Biochemist: The target is the bacterial flagellar protein FliS: MVLLFEGAVRFLERARLALESRDTAAFHHNLNRADAILDELLATLDLSQGEIASRLQGIYVFCKRQLADARLARDSAAVARVARWLRELGEAFDAASRTLRSETGAHAPGGAVRA

The starting binder is an antibody Fv: VH: EVQLQQSGPELVKPGASVKMSCKASGYTFTSHAMHWVKQKPGQGLEWIGYIEPSNGNTKYNEKFKGKATLTSDKSSSTAYMELSSLTSEDSAVYYCARLGSDDYWGQGTLVTVSA VL: DIVMTQSPATLSVTPGDRVSLSCRASQSRLVIVHWYRQKSHESPRLLIKYTDQLDSGIPSRFSGSGSGSDFTLSINSVEPEDVGVYYCQNIGLLTITFGSGTKLEIK

Backbone model:
Amino acid sequence: MVLLFEGAVRFLERARLALESRDTAAFHHNLNRADAILDELLATLDLSQGEIASRLQGIYVFCKRQLADARLARDSAAVARVARWLRELGEAFDAASRTLRSETGAHAPGGAVRA
Amino acid sequence: EVQLQQSGPELVKPGASVKMSCKASGYTFTSHAMHWVKQKPGQGLEWIGYIEPSNGNTKYNEKFKGKATLTSDKSSSTAYMELSSLTSEDSAVYYCARLGSDDYWGQGTLVTVSA
Amino acid sequence: DIVMTQSPATLSVTPGDRVSLSCRASQSRLVIVHWYRQKSHESPRLLIKYTDQLDSGIPSRFSGSGSGSDFTLSINSVEPEDVGVYYCQNIGLLTITFGSGTKLEIK
């Protein structure tokens, strides 16, 4: 999951660079790659995991809408905002993953691996 | 149509507990979390927490841990909130709500804590 | 904990006025907001979702904008039925926070 966020951020950064160099084909190509990653994140989302999954679904759909609007407007700032949100989201998942491994990896005698 | 019908007003003494209900209809009860929100008279909205009826998982605002207890009953499509060790600070209207892309709110339950 | 601060606390206007209500988050990380209006003795009503999308049935005089930590609800021509308290709400991953509220009154 963290690697998908990092990949999307890299494609969005390339899309911004393509706008600066007026490379329309590269701009659309890199937006398409980031959008495909958002589609993969949505497709692998397990809504049976409860409220967190539902909130992530809303955030991913919101990001896709923002990128669609940015494509039409050729809005570099909007692309940068989505890249920042996805980077921050990836960092939040990475931090949460480390915290859970630290708490569960130390295993108290007789304790569950994960609650 | 989605409806959330809450139990009637409660007049209770300090130190007591109160349990209120929120009966859901018009959707699959176990498919969405039920949120609870406090509003003191003339004041703003405070999020208390949510319960996931499918699995019983809860998340609480830290301010309400130890004060509020959220439960649900799948067979009656009803969510419950119990408030313990009541004080005058607990006098408020309490809403249940299904929050997300589509919002549905109960009508509120008035709790009055009076000596 | 994220804090959502709304300003002004109270806004007195004349029908037809254009108004802007401010909502500021204590952090800029992962902040996306919904906006609600609560009329006297009613449950809150969702107006704007995901910062700038009108909820179904909400008049086009309402609009939302913002990014980072600063968000705005605008009403381009206030009508008497717009009286109420307006709340922004952060839609966080784990928790939800409502703003302090702005009361909109007619002079």

Where does it sit?

Structural biologist: On a mostly helical surface. The heavy chain gathers around target E51, and light CDR-L3 lies against target I52, R55 and L56. CDR-L1 and CDR-L2 cover a patch including target F62, R65, E88 and L89. Numbering is sequential along each chain, and binder residues are marked heavy or light. Every structure and every gain, loss or tie here is computed, not measured.

Biochemist: Does light I91Y make the binder stick better?

Structural biologist: Yes, predicted binding improves, and this design becomes the baseline. The isoleucine in CDR-L3 only grazes target R55, whereas tyrosine packs against it. A flat ring probably offers the arginine a broader surface.

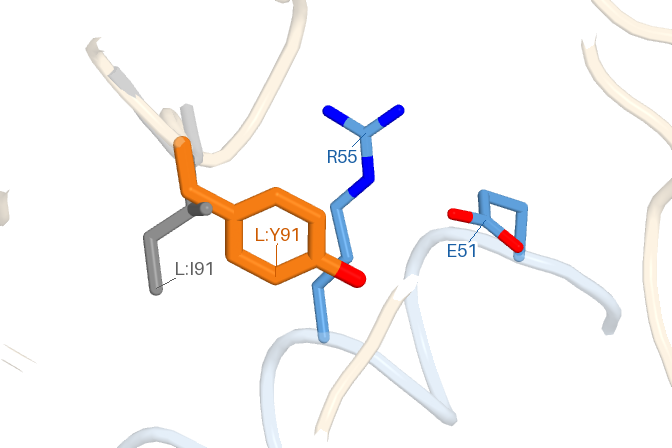
Light I91Y beside target E51 and R55, with the old side chain gray, the new one orange and target residues blue. The close-ups each come from a single predicted structure, whose polar contacts are dashed; the text goes by what most predictions agree on, which may be fewer bonds.

Biochemist: Does light D52S weaken or strengthen the grip?

Structural biologist: Neither, the modelled grip is essentially unchanged, so the baseline stays. In that baseline, this CDR-L2 aspartate only brushes target Q66, and serine brushes target F62 and Q66. The charge appears to contribute little.

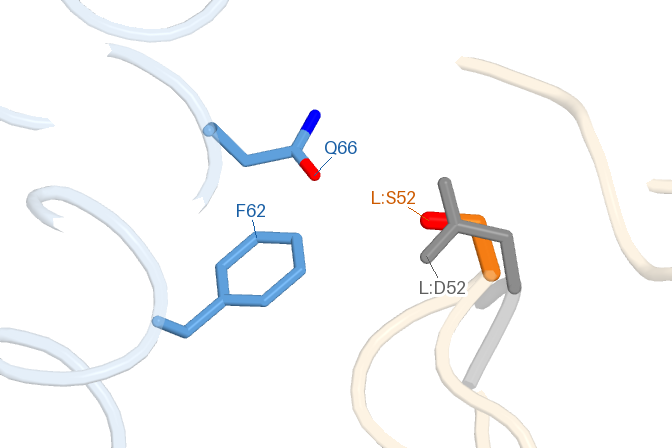
Light D52S beside target F62 and Q66.

Biochemist: How does light I96T compare with the baseline?

Structural biologist: It comes out ahead in predicted affinity and is kept. Isoleucine in CDR-L3 rests against target R55, while threonine hydrogen-bonds to it, so a hydroxyl seems the better partner for that charged group. A backbone hydrogen bond to target R55 also passes from light L93 to light T95, and light Y91 gains a hydrogen bond to target E51.

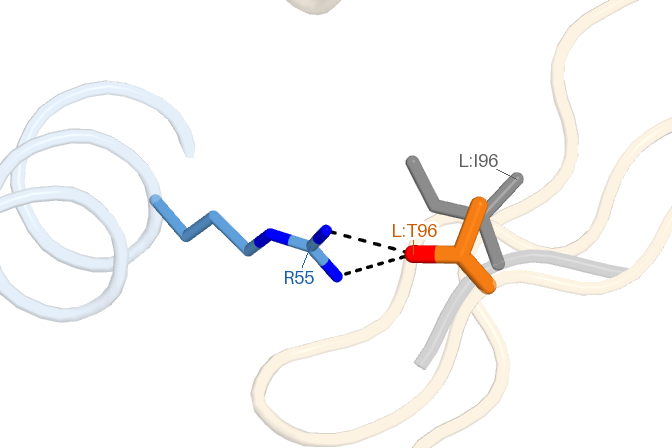
Light I96T beside target R55.

Biochemist: Does heavy N57D + light T95S improve binding?

Structural biologist: Yes, computed binding improves, and both join the baseline. The contacts don't explain why. Heavy position 57, in CDR-H2, has no stable target contact either way, and light S95 keeps the backbone hydrogen bond to target R55. Neither substitution can be credited alone.

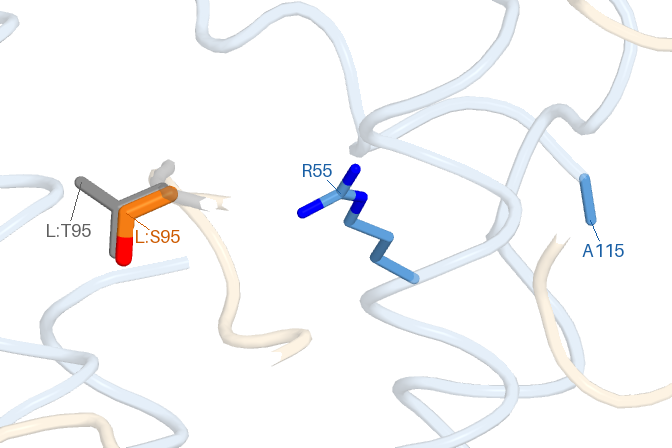
Light T95S beside target R55 and A115.

Biochemist: What does light S28Y + light L30R do to the grip?

Structural biologist: It weakens the predicted grip greatly. Light L30 in CDR-L1 nestles against target W85, E88 and L89, and its backbone hydrogen-bonds to that glutamate. Arginine merely skims target E88. Light position 28 trades a faint contact with target E88 for one with target R84, and light L93 loses its packing against target I59. Losing the leucine's hydrophobic fit is a plausible cause, though both positions change together.

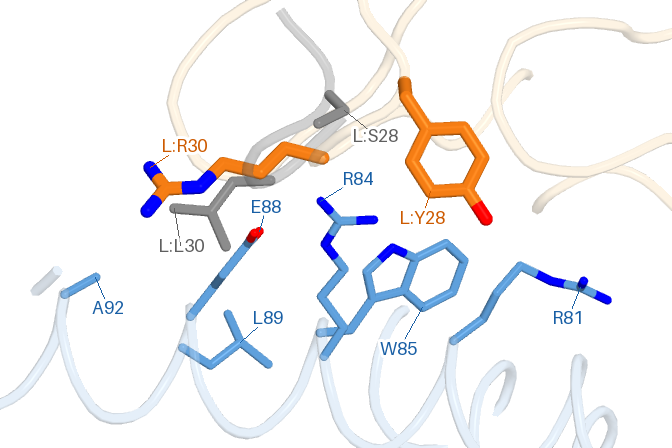
Light S28Y + light L30R beside target R84, W85, E88 and L89.

Biochemist: Where does light R29N + light Y50F stand against the baseline?

Structural biologist: Far short in expected affinity. Asparagine in CDR-L1 still lies against target E88 but gives up the arginine's salt bridge to target E91. Phenylalanine in CDR-L2 keeps the tyrosine's packing with target G58, but not with target F62. Light Y91 also loses its bond to target E51, and light L93 its packing with target I59. The blame can't be divided.

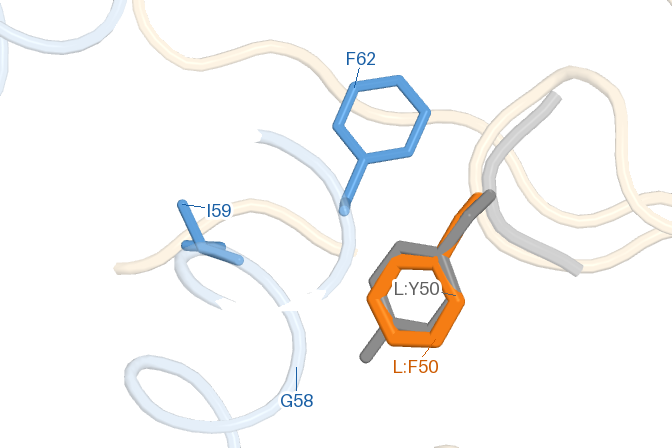
Light Y50F beside target G58, I59 and F62.

Biochemist: Does the binder hold on better with light Y91L + light G92H?

Structural biologist: No, predicted binding is much worse. Leucine makes no lasting contact where tyrosine bonds to target E51 and lies against target R55. Histidine preserves the glycine's backbone hydrogen bond to target R55, but light L93 stops packing against target I59. Either the missing tyrosine or the added bulk next door could be responsible.

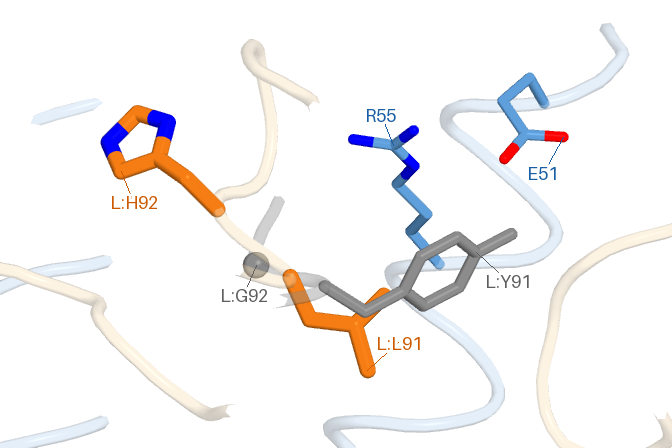
Light Y91L + light G92H beside target E51 and R55.

Biochemist: Does light L30I tighten or loosen the grip?

Structural biologist: It loosens the modelled grip sharply. Isoleucine still meets target E88, but loses the backbone hydrogen bond to it and the packing against target W85 and L89. The two side chains are isomers, so shape is the likely issue: branching next to the backbone may keep the loop from settling.

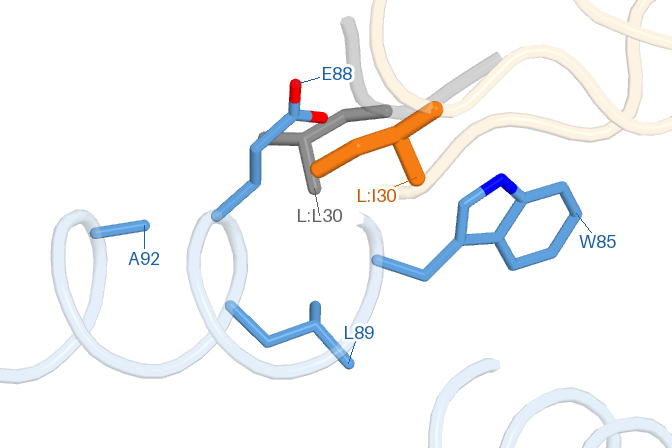
Light L30I beside target W85, E88, L89 and A92.

Biochemist: How does light I32Y measure up?

Structural biologist: Its predicted affinity falls far below the baseline's. This CDR-L1 isoleucine fits among target I59, F62 and W85, a hydrophobic cluster. The tyrosine design can't be placed reliably on the target, so its contacts are unknown. The ring may simply be too large.

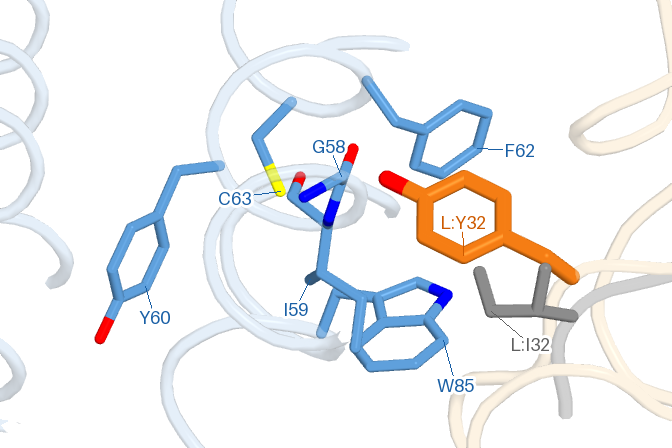
Light I32Y, laid onto the earlier design's pose, beside target G58, I59, F62 and W85.

Biochemist: Does light Y91L on its own help binding?

Structural biologist: No, computed binding is far worse. Leucine hardly reaches target R55 and can't replace the hydrogen bond to target E51, and light I32 loses its packing with target I59. New hydrogen bonds from light R29 to the target E88 backbone and from light D52 to target Q66 don't compensate. Like the original isoleucine, leucine lacks the ring and hydroxyl that seem to suit this spot.

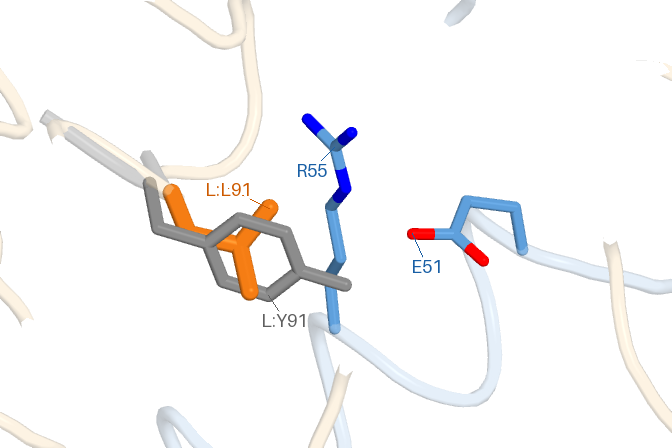
Light Y91L beside target E51 and R55.

Biochemist: Is the grip stronger or weaker with light G92R?

Structural biologist: Much weaker, by prediction. The backbone hydrogen bond to target R55 survives, but the binder shifts, losing light I32's packing with target W85 and light Y91's bond to target E51. There may be little room for a side chain here, which would also fit the histidine design.

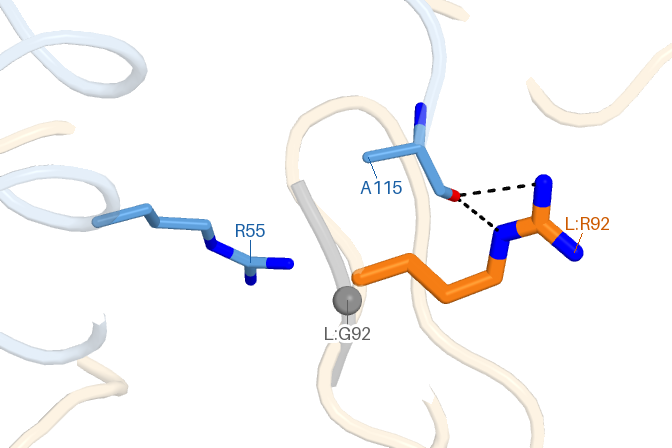
Light G92R beside target R55 and A115.

Biochemist: How does light R29W + light Y91M compare?

Structural biologist: It trails the baseline badly in modelled affinity. Tryptophan only grazes target E88 and forfeits the salt bridge to target E91. Methionine settles against target I59 instead of engaging target E51 and R55, and light L30 loses its packing with target E88. Both substitutions remove a polar partner for a glutamate, so both may contribute.

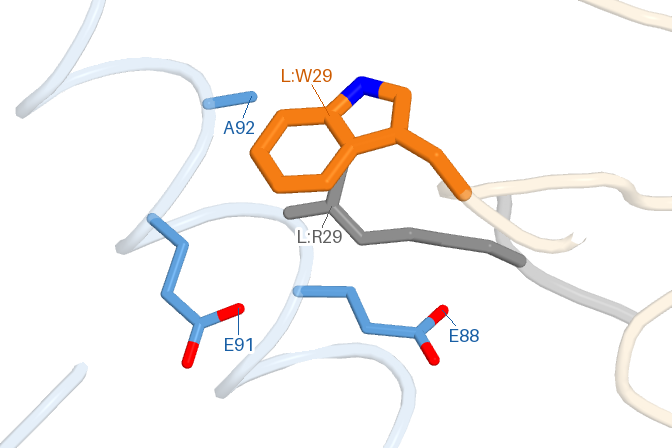
Light R29W beside target E88, E91 and A92.

Biochemist: Does light Y50M make it stick better?

Structural biologist: No, predicted binding gets worse. Methionine keeps the tyrosine's contacts with target G58 and F62 and adds target I59, but light I32 and light L93 both stop packing against that isoleucine. The new contact seems to come at its neighbors' expense.

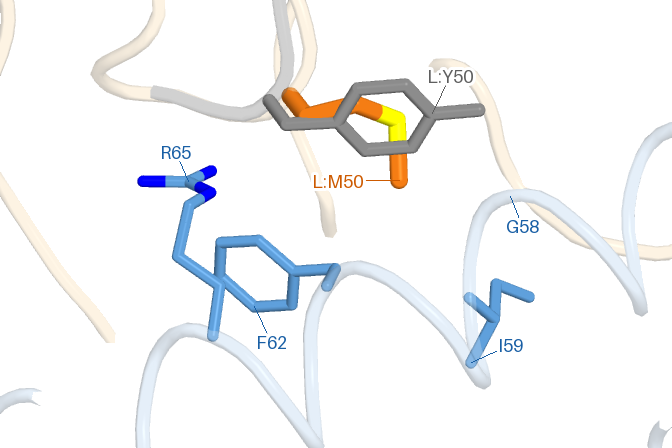
Light Y50M beside target G58, I59, F62 and R65.

Biochemist: Does heavy E52D weaken or strengthen the hold?

Structural biologist: It weakens the computed hold. The CDR-H2 glutamate lies against target G50 and E51 and hydrogen-bonds to the latter's backbone. Aspartate has the same charge but scarcely touches either, presumably because it is one methylene too short.

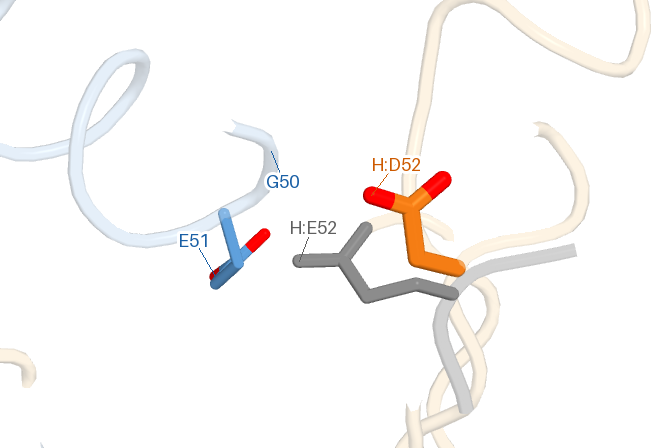
Heavy E52D beside target G50 and E51.

Biochemist: How does heavy Y50G + light Y50G fare against the baseline?

Structural biologist: Its expected affinity is far lower. The heavy glycine loses the tyrosine's packing with target E51. The light glycine only skims target F62, Q66 and W85, where the ring covers target G58 and F62.

The binder shifts, breaking the hydrogen bonds from heavy H35 and heavy E52 to target E51 and the packing of light L30 with target W85. Heavy S101 now meets target V61 and light K49 meets target F62, but light D52 lands near the like-charged target D75. The rings probably help seat the binder, though their separate shares are unknown.

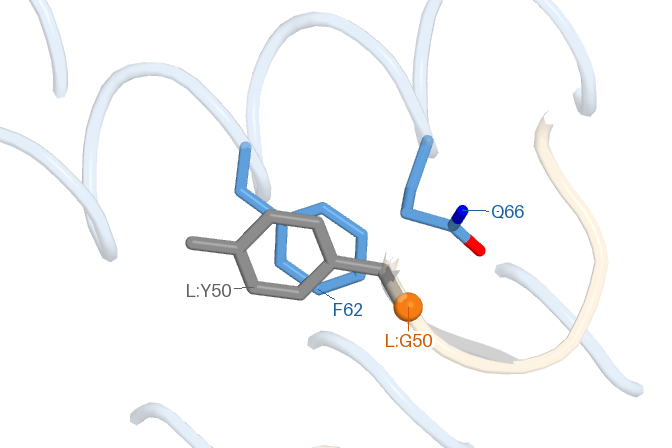
Light Y50G, with the old binder laid onto the new pose, beside target F62 and Q66.

Biochemist: Is binding better with light Q53T + light Y91I?

Structural biologist: No, it is predicted to be much worse. Threonine in CDR-L2 hydrogen-bonds to target R65, where glutamine only packs, and light D52 gains a bond to target Q66. But the restored isoleucine loses the bond to target E51 and just brushes target R55, while light I32 and light L93 lose their packing with target I59. Given the other designs at light position 91, removing tyrosine is the likelier cause.

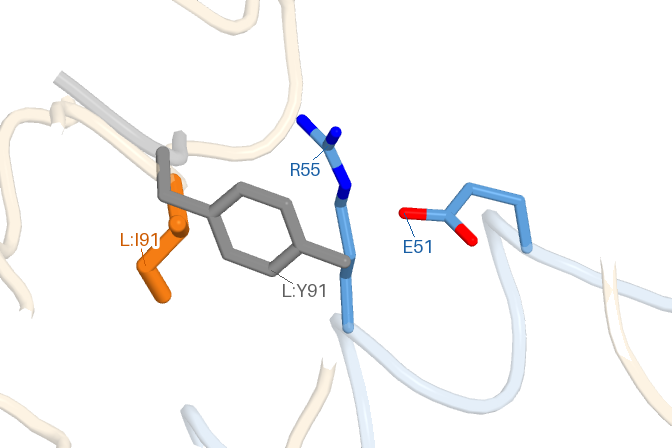
Light Y91I beside target E51 and R55.

Biochemist: Which design is best overall?

Structural biologist: The baseline carrying heavy N57D + light I91Y + light T95S + light I96T. It is predicted to bind far better than the start, and its interface is modelled with confidence.

Its sequence is: VH: EVQLQQSGPELVKPGASVKMSCKASGYTFTSHAMHWVKQKPGQGLEWIGYIEPSNGDTKYNEKFKGKATLTSDKSSSTAYMELSSLTSEDSAVYYCARLGSDDYWGQGTLVTVSA VL: DIVMTQSPATLSVTPGDRVSLSCRASQSRLVIVHWYRQKSHESPRLLIKYTDQLDSGIPSRFSGSGSGSDFTLSINSVEPEDVGVYYCQNYGLLSTTFGSGTKLEIK

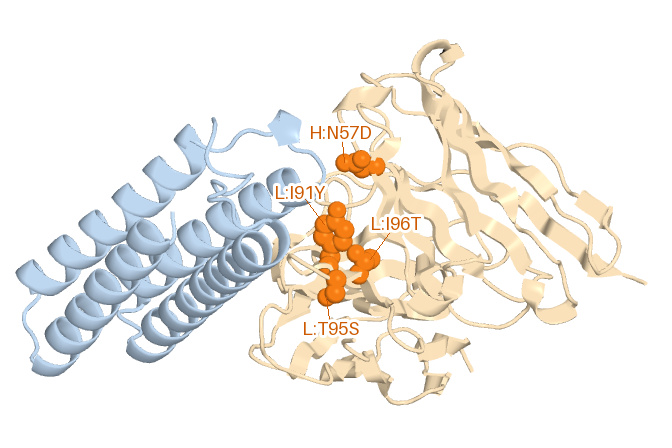
The whole final complex, with the target pale blue, the binder pale orange and side chains that differ from the start as orange spheres.

Biochemist: So what does this target want from a binder?

Structural biologist: Around target E51 and R55, the predictions favor side chains that hydrogen-bond at the proper reach. That means tyrosine at light 91, threonine at light 96 and glutamate at heavy 52, supported by heavy H35, heavy Y50 and the CDR-L3 backbone.

Across target I59, F62, W85 and L89, they favor closely fitted hydrophobic shapes: light L30, light I32, light L93 and the ring of light Y50. Light R29 adds a salt bridge to target E91, though its value is never isolated.

They argue against aliphatic residues at light 91, bulk in place of light G92, a large ring at light 32, methionine at light 50 and stripping both position 50 tyrosines. Even conservative substitutions are best avoided where they alter the branching of light L30 or shorten heavy E52.